# Nanobody variants against acireductone dioxygenase

The target, acireductone dioxygenase: TGTNPYVSASTSEPQKWLQQQQEGFPDGFSGLDADNYETDPHLKEIREAENYSWMDIITIHKDKLPNYEEKIKTFYEEHLHLDDEIRYILDGSGYFDVRDKDDKWIRISMEKGDMITLPAGIYHRFTLDENNYVKAMRLFVGEPVWTAYNRPADDFAARKQYMKFLAEEAQ

The starting nanobody (both chains are numbered sequentially): EVQLVESGGGLVQPGRSLTLSCAASGFTISRYIAGWYRQAPGKQRELVAAISDGITNYADSVKGRFTISRDNAKNSIYLQMNSLRPEDTALYYCAAFDFVYDGDYWGQGTQVTVSS

In silico complex, binder last:
């Protein structure tokens, strides 16, 4: 079994992303080794294929993250980014909430070993579960720009492109 | 009370080496994403190198020539710059970010000039 453990953000995600997940990485595939990510050849292959040249690691826990209470509130405000958001859960767990085509919340559970891509322009938010802890790798093509824009933010080109893409996929 | 103070800049000939230092006070730098940025005259500020939790990232233009490091006991970060080129000429800033790369703390900068 050689499929990619990528987790797409929504059932309304572009078909291109769904096809990549089918052909390369199965949902739930344990080819990614979160405990040994530094030397994991499968992670290296993903980074090279997608040009994820930057990465860092964030630990969201009250004892680790400066300004924890402010940051967790910020993460849960519904927002979009102008670039793709890629997260790989190294330990712990949490939820990404995204909007479907009818603007209804979908809650995506993330656990150790899961990798998710949220496309530019998708409205989303993040929250911890009852364990109040997640350690995640953040990946980006080139230097990261993590600016978030709280909803409403419909006038950005990235938002319009995302909505156009969704409309084309729904045909 | 929060400060980042850079030092070690200067004028050097191409091909030589220079080490930049940045001392942090008023906060614990190891809890942050820390790094070096540079800005040449007439250009936008660009990220050169970053370090967080033992993970390092480098701009393509300096990869293999520059090394970022951190000394937690001295609450400091360093940039070892080898094989310097005229295009490395810039004002170099130390910076620290608590979660995102949008700038919480910045130093005043130290000038590096690479010229014959």
């Amino acid at each position: 079994t050689g499929t990619n453990p990528y987790v797409s953000a929504s059932t309304s995600e572009p078909q291109k992303w769904l096809q990549q997940q089918q052909e390369g990485f199965p949902d739930g595939f344990s080819g990614l080794d979160a405990d040994n990510y530094e030397t994991d050849p499968h992670l290296k292959e993903i980074r090279e294929a997608e040009n994820y040249s930057w990465m860092d690691i964030i630990t969201i826990h009250k004892d680790k993250l400066p300004n924890y209470e402010e940051k967790i509130k910020t993460f849960y405000e519904e927002h979009l980014h102008l670039d793709d958001e890629i997260r790989y859960i190294l330990d712990g767990s949490g939820y990404f909430d995204v909007r479907d085509k009818d603007d209804k919340w979908i809650r995506i559970s993330m656990e150790k070993g899961d990798m998710i891509t949220l496309p530019a322009g998708i409205y989303h938010r993040f929250t911890l579960d009852e364990n109040n802890y997640v350690k995640a790798m953040r990946l980006f093509v080139g230097e990261p720009v993590w600016t978030a824009y709280n909803r409403p933010a419909d006038d950005f080109a990235a938002r319009k492109q995302y909505m156009k893409f969704l409309a084309e996929e729904a045909q | 009370e929060v400060q980042l103070v850079e030092s070690g800049g200067g004028l050097v000939q191409p091909g030589r080496s220079l080490t930049l230092s940045c001392a942090a006070s008023g906060f614990t730098i190891s809890r942050y994403i820390a790094g070096w940025y540079r800005q040449a005259p007439g250009k936008q500020r660009e990220l050169v190198a970053a370090i967080s939790d033992g993970i390092t990232n480098y701009a393509d233009s300096v990869k293999g020539r520059f090394t970022i490091s951190r000394d937690n006991a001295k609450n400091s970060i360093y940039l070892q710059m080898n094989s310097l080129r005229p295009e490395d000429t810039a004002l170099y800033y130390c910076a620290a970010f608590d979660f995102v790369y949008d700038g919480d703390y910045w130093g005043q900068g130290t000038q590096v000039t690479v010229s014959s």

All structures and binding effects described here are predicted by computer rather than measured.

## Design 1: Y101K

Y101, in the binder's CDR3 loop, rests against target W146. Replacing it with lysine is predicted to be strongly deleterious. The model finds no reliable binding pose, perhaps because a flexible, charged chain substitutes poorly for an aromatic ring. The starting nanobody remains the reference, the best design so far.

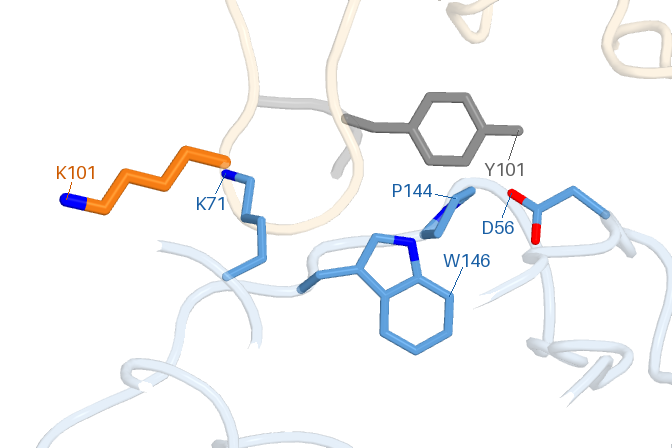
Y101K laid onto the reference pose, with the old side chain gray, the new one orange, and target D56, K71, P144 and W146 blue. Each close-up shows one of several predicted models, with close polar atoms joined by dashes; the text follows the consensus of the predictions, so the two can differ.

## Design 2: F97R

F97 in CDR3 has no consistent partner on the target. With arginine there, the design far outperforms the reference in silico and replaces it. R97 forms a salt bridge with target E143 and lies against W146, while binder Y101 shifts from W146 to target K71. Pairing a positive side chain with an acidic residue probably drives the gain.

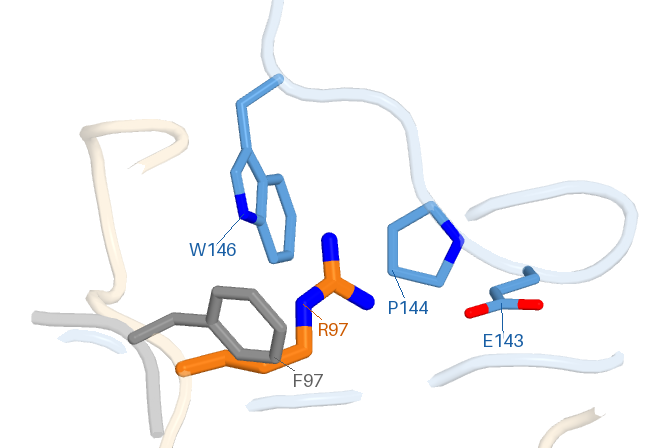
F97R with target E143, P144 and W146.

## Design 3: N57D

N57 in CDR2 touches target W54 and hydrogen-bonds to the backbone of M55. Aspartate is expected to hurt badly. No dependable complex emerges. Although similar in shape, aspartate adds a charge and lacks asparagine's hydrogen-bond donor, which the target backbone may need.

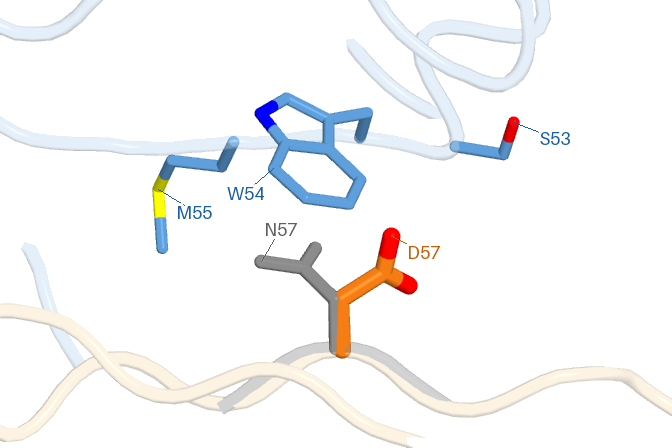
N57D laid onto the reference pose, with target S53, W54 and M55.

## Design 4: R31L and I55W

R31 in CDR1 contacts target P66, and I55 in CDR2 contacts target M55 and I57. By the model, the double mutant is more likely to bind, and it becomes the reference. L31 reaches target K64 as well as P66, and W55 spans target W54 through I57. The backbone of binder G54 also gains a hydrogen bond to target Y37. Broader packing plausibly helps, though neither mutation can be credited alone.

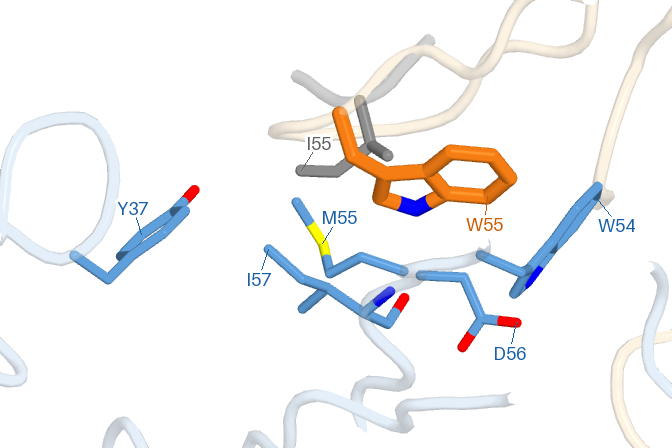
I55W with target Y37, W54, M55, D56 and I57.

## Design 5: W55V and F99H

Binder W55 covers target W54 through I57, while F99 in CDR3 touches target I58 and hydrogen-bonds through its backbone to R138. Together the mutations are predicted to be roughly neutral, and neither is kept. V55 contacts target Y37, M55 and I57. H99 retains the old partners, and both it and binder S52 hydrogen-bond to the target's I57 backbone. These gains may balance the losses, which include binder G54's hydrogen bond.

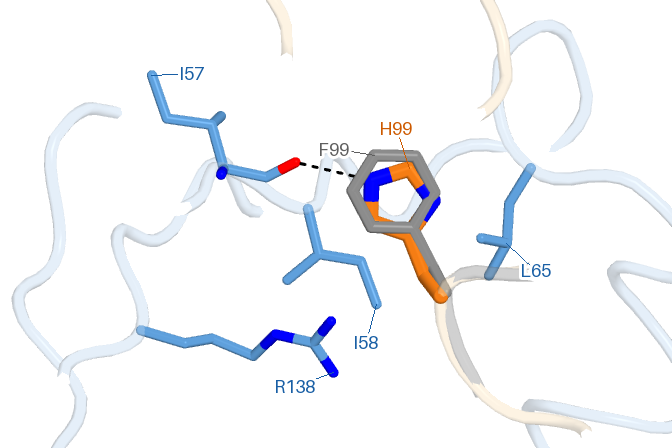
F99H with target I57, I58, L65 and R138.

## Design 6: N57G and D102P

Binder N57 engages target W54 and M55, and D102 in CDR3 hydrogen-bonds to target T147. This design underperforms the reference by a wide margin in silico. Neither new residue holds a lasting contact. Glycine and proline lack hydrogen-bonding side chains and alter backbone flexibility, so either could be responsible.

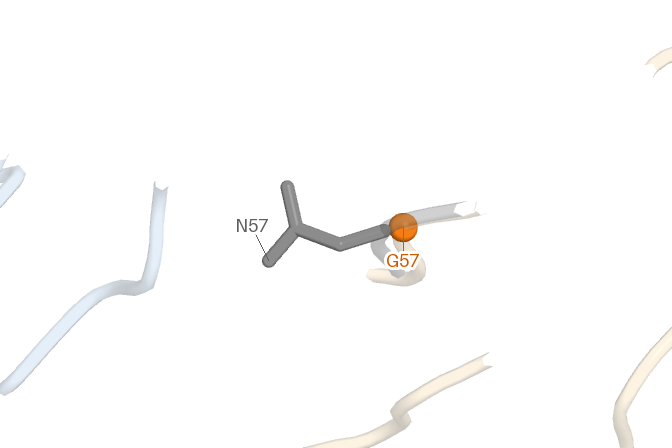
N57G, with the reference binder laid onto the new pose.

## Design 7: R97Y and Y101D

In the current reference, binder R97 contacts target W146 and the P144 backbone. Binder Y101 lies against target E70 and K71 and hydrogen-bonds to T74. The pair of mutations is predicted to be highly deleterious. The model cannot place the binder with confidence. Removing a positive charge and adding a negative one near target glutamates may be unfavorable, but the effects are not separated.

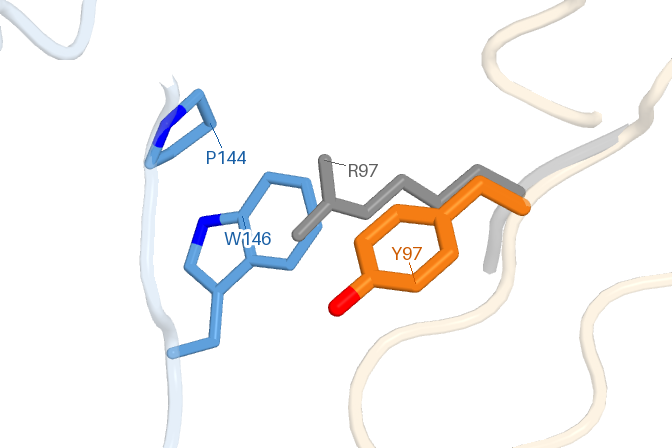
R97Y laid onto the reference pose, with target P144 and W146.

## Design 8: F99H

Binder F99, which contacts target I58 and R138, now changes alone. Histidine makes the nanobody less likely to bind, by the model. H99 keeps both partners and adds target L65, but lacks the bond to I57 seen in design 5. This suggests that valine at binder position 55 compensates for the histidine in that design.

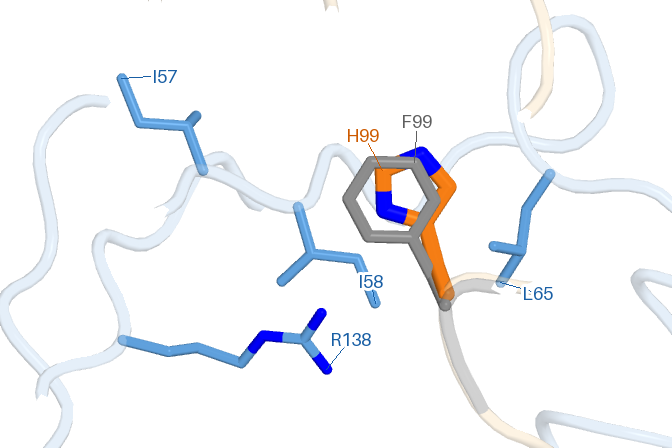
F99H with target I57, I58, L65 and R138.

## Design 9: D53N and F99L

D53 in CDR2 only grazes target I57, while binder F99 sits against target I58. Changing both is expected to hurt considerably. The new residues keep these contacts and L99 adds target L65, but binder G54 loses its bond to target Y37. The missing charge, the missing ring or both could matter.

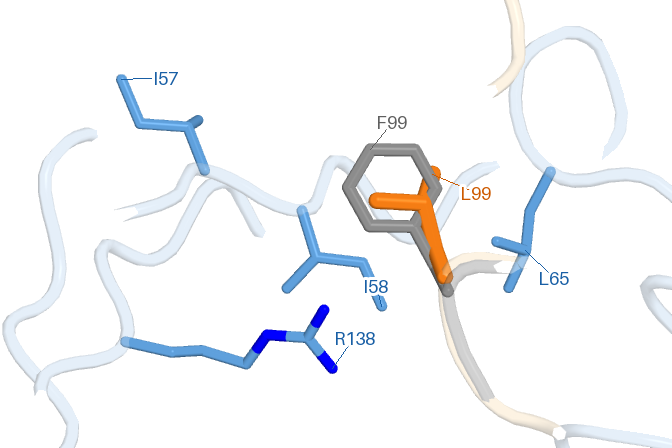
F99L with target I57, I58, L65 and R138.

## Design 10: D98I

D98 in CDR3 forms a salt bridge with target K71. By the model, the isoleucine variant is far less likely to bind. It yields no trustworthy pose, suggesting that the charge pair, which a hydrocarbon side chain cannot make, helps anchor the loop.

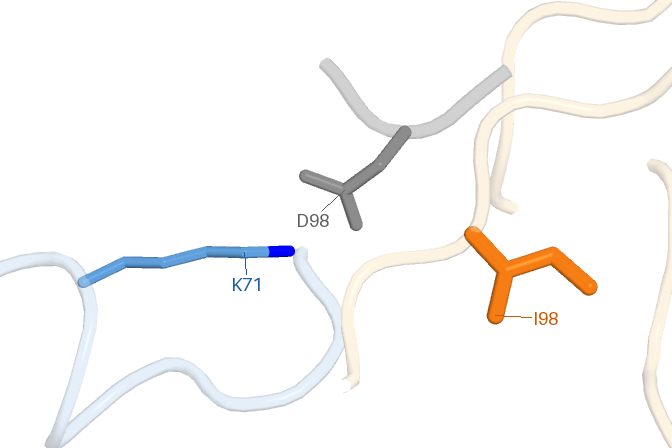
D98I laid onto the reference pose, with target K71.

## Design 11: F99V

Binder F99 meets target I58 with its side chain and R138 with its backbone. Valine greatly underperforms phenylalanine in silico. Both interactions survive, so the contacts do not explain the drop. A short, branched side chain may simply fill the space less well.

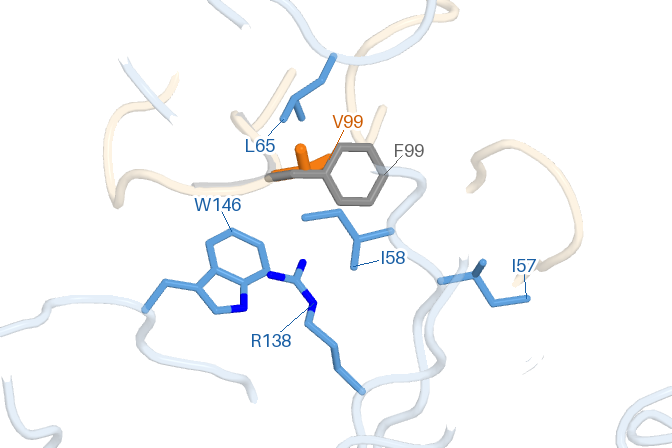
F99V with target I57, I58, L65, R138 and W146.

## Design 12: D104F

D104, late in CDR3, makes no persistent contact with the target. Phenylalanine is predicted to be beneficial, and this design becomes the reference. F104 only brushes target E143, while binder Y101 gains a hydrogen bond to target E70. Direct packing explains little, but removing a negative charge near E143 may relieve repulsion.

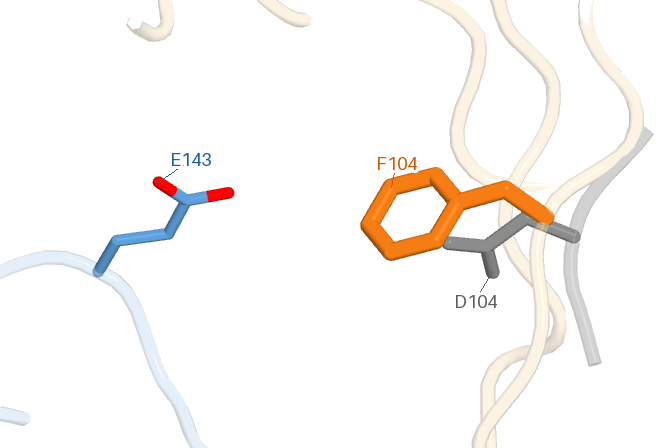
D104F with target E143.

## Design 13: R97F and F99Y

Binder R97 pairs with target E143, hydrogen-bonds to the P144 backbone and leans on W146. Binder F99 contacts target I58 and R138. In silico, the double mutant underperforms severely. F97 retains only W146, whereas Y99 keeps its partners and adds target L65. Design 2 points to the lost arginine as a likely cause, although tyrosine's own effect is unknown.

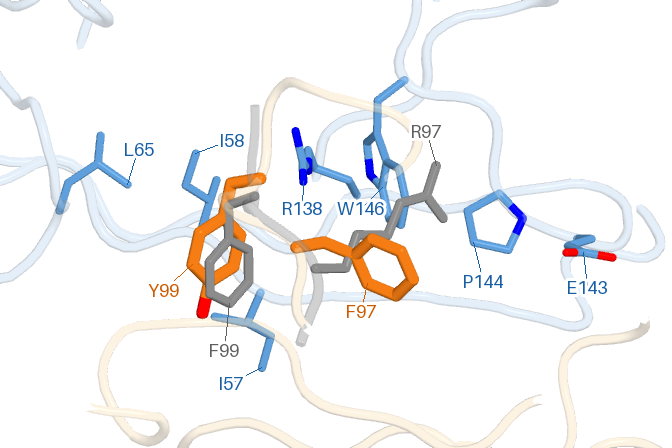
R97F and F99Y with target I58, L65, R138, E143, P144 and W146.

## Design 14: R97Q

Binder R97, with its links to target E143, P144 and W146, is now mutated by itself. Glutamine is expected to hurt. Q97 holds none of these steadily, and the binder's framework Y37 also loses a hydrogen bond to E143. Polarity alone apparently cannot replace arginine's charge and reach.

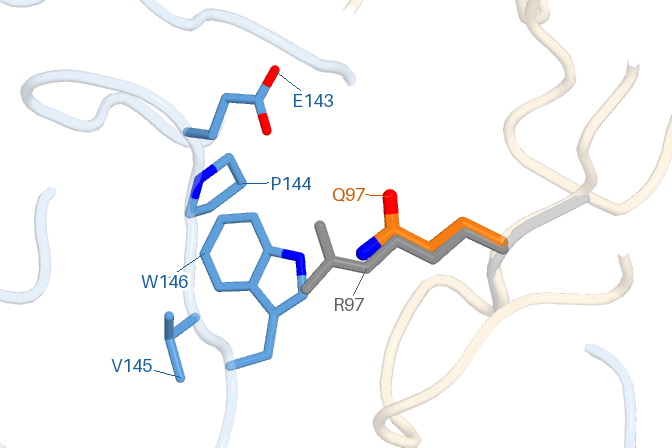
R97Q with target E143, P144, V145 and W146.

## Design 15: D102L

Binder D102 hydrogen-bonds to target T147. Leucine leaves the nanobody much less likely to bind, by the model. No convincing pose is found. As with the proline in design 6, a nonpolar side chain may deprive the loop of a useful polar attachment.

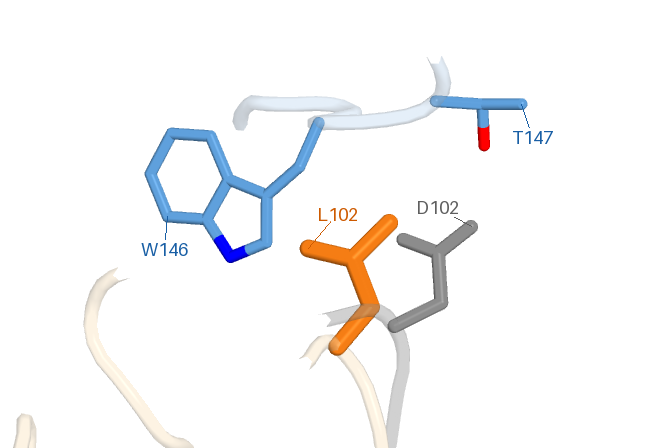
D102L laid onto the reference pose, with target W146 and T147.

## Design 16: F99W

Binder F99, beside target I58 and R138, receives a larger ring system. The mutation is predicted to be about neutral, so the reference stands. W99 keeps both partners and extends to target D56, I57 and L65, while binder I33 loses contact with target W146. The site seems to accommodate a larger aromatic residue without rewarding the extra contact.

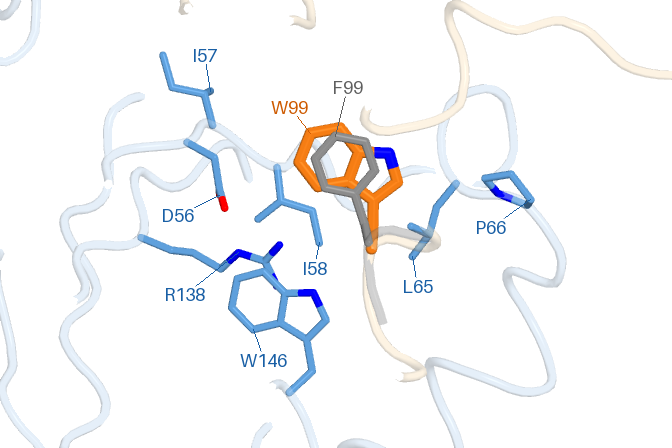
F99W with target D56, I57, I58, L65, R138 and W146.

## Design 17: G54F

G54 in CDR2 hydrogen-bonds through its backbone to target Y37. Phenylalanine here is predicted to be strongly deleterious. F54 preserves the bond and adds packing against target I57 and K135, so its contacts do not account for the result. The loop may need glycine's small size or backbone freedom.

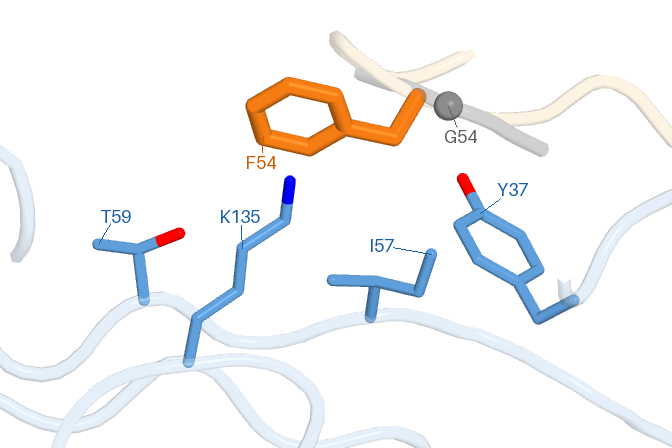
G54F with target Y37, I57, T59 and K135.

## The final design and what the target wants

The best overall is design 12, which carries R31L, I55W, F97R and D104F and far outperforms the starting nanobody in silico.

Its sequence: EVQLVESGGGLVQPGRSLTLSCAASGFTISLYIAGWYRQAPGKQRELVAAISDGWTNYADSVKGRFTISRDNAKNSIYLQMNSLRPEDTALYYCAARDFVYDGFYWGQGTQVTVSS

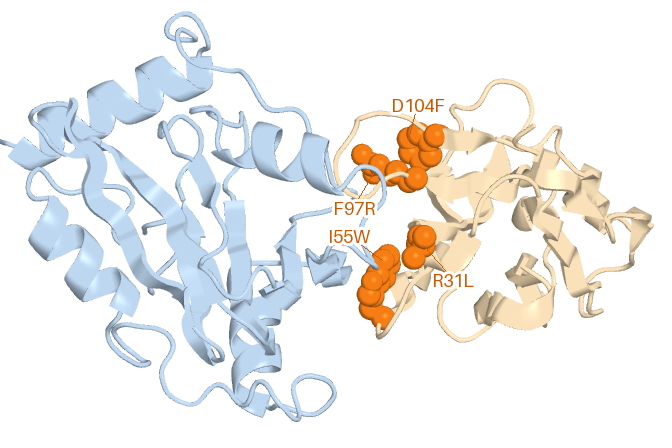
The final complex, with the target pale blue, the binder pale orange and side chains that differ from the start as orange spheres.

The predictions favor a CDR3 that complements the target's charges and polar groups: R97 for target E143, D98 for target K71 and D102 for target T147. They also favor aromatic residues in this loop, with phenylalanine or tryptophan at 99 against target I58, and tyrosine at 101 beside target E70 and K71. At binder position 104, near target E143, phenylalanine is preferred to aspartate.

CDR2 covers the target strand from W54 to I57. Here the model favors glycine at binder position 54 and asparagine at 57, which hydrogen-bonds to the strand's backbone. The binder's hydrophobic L31 and W55 are favored as a pair, although valine serves at 55 when combined with H99.

The predictions argue against breaking either CDR3 salt bridge, shrinking binder residue 99, or giving the binder a charge at 57 or 101, a nonpolar residue at 102 or bulk at 54. Additional contacts alone do not reliably improve predicted binding.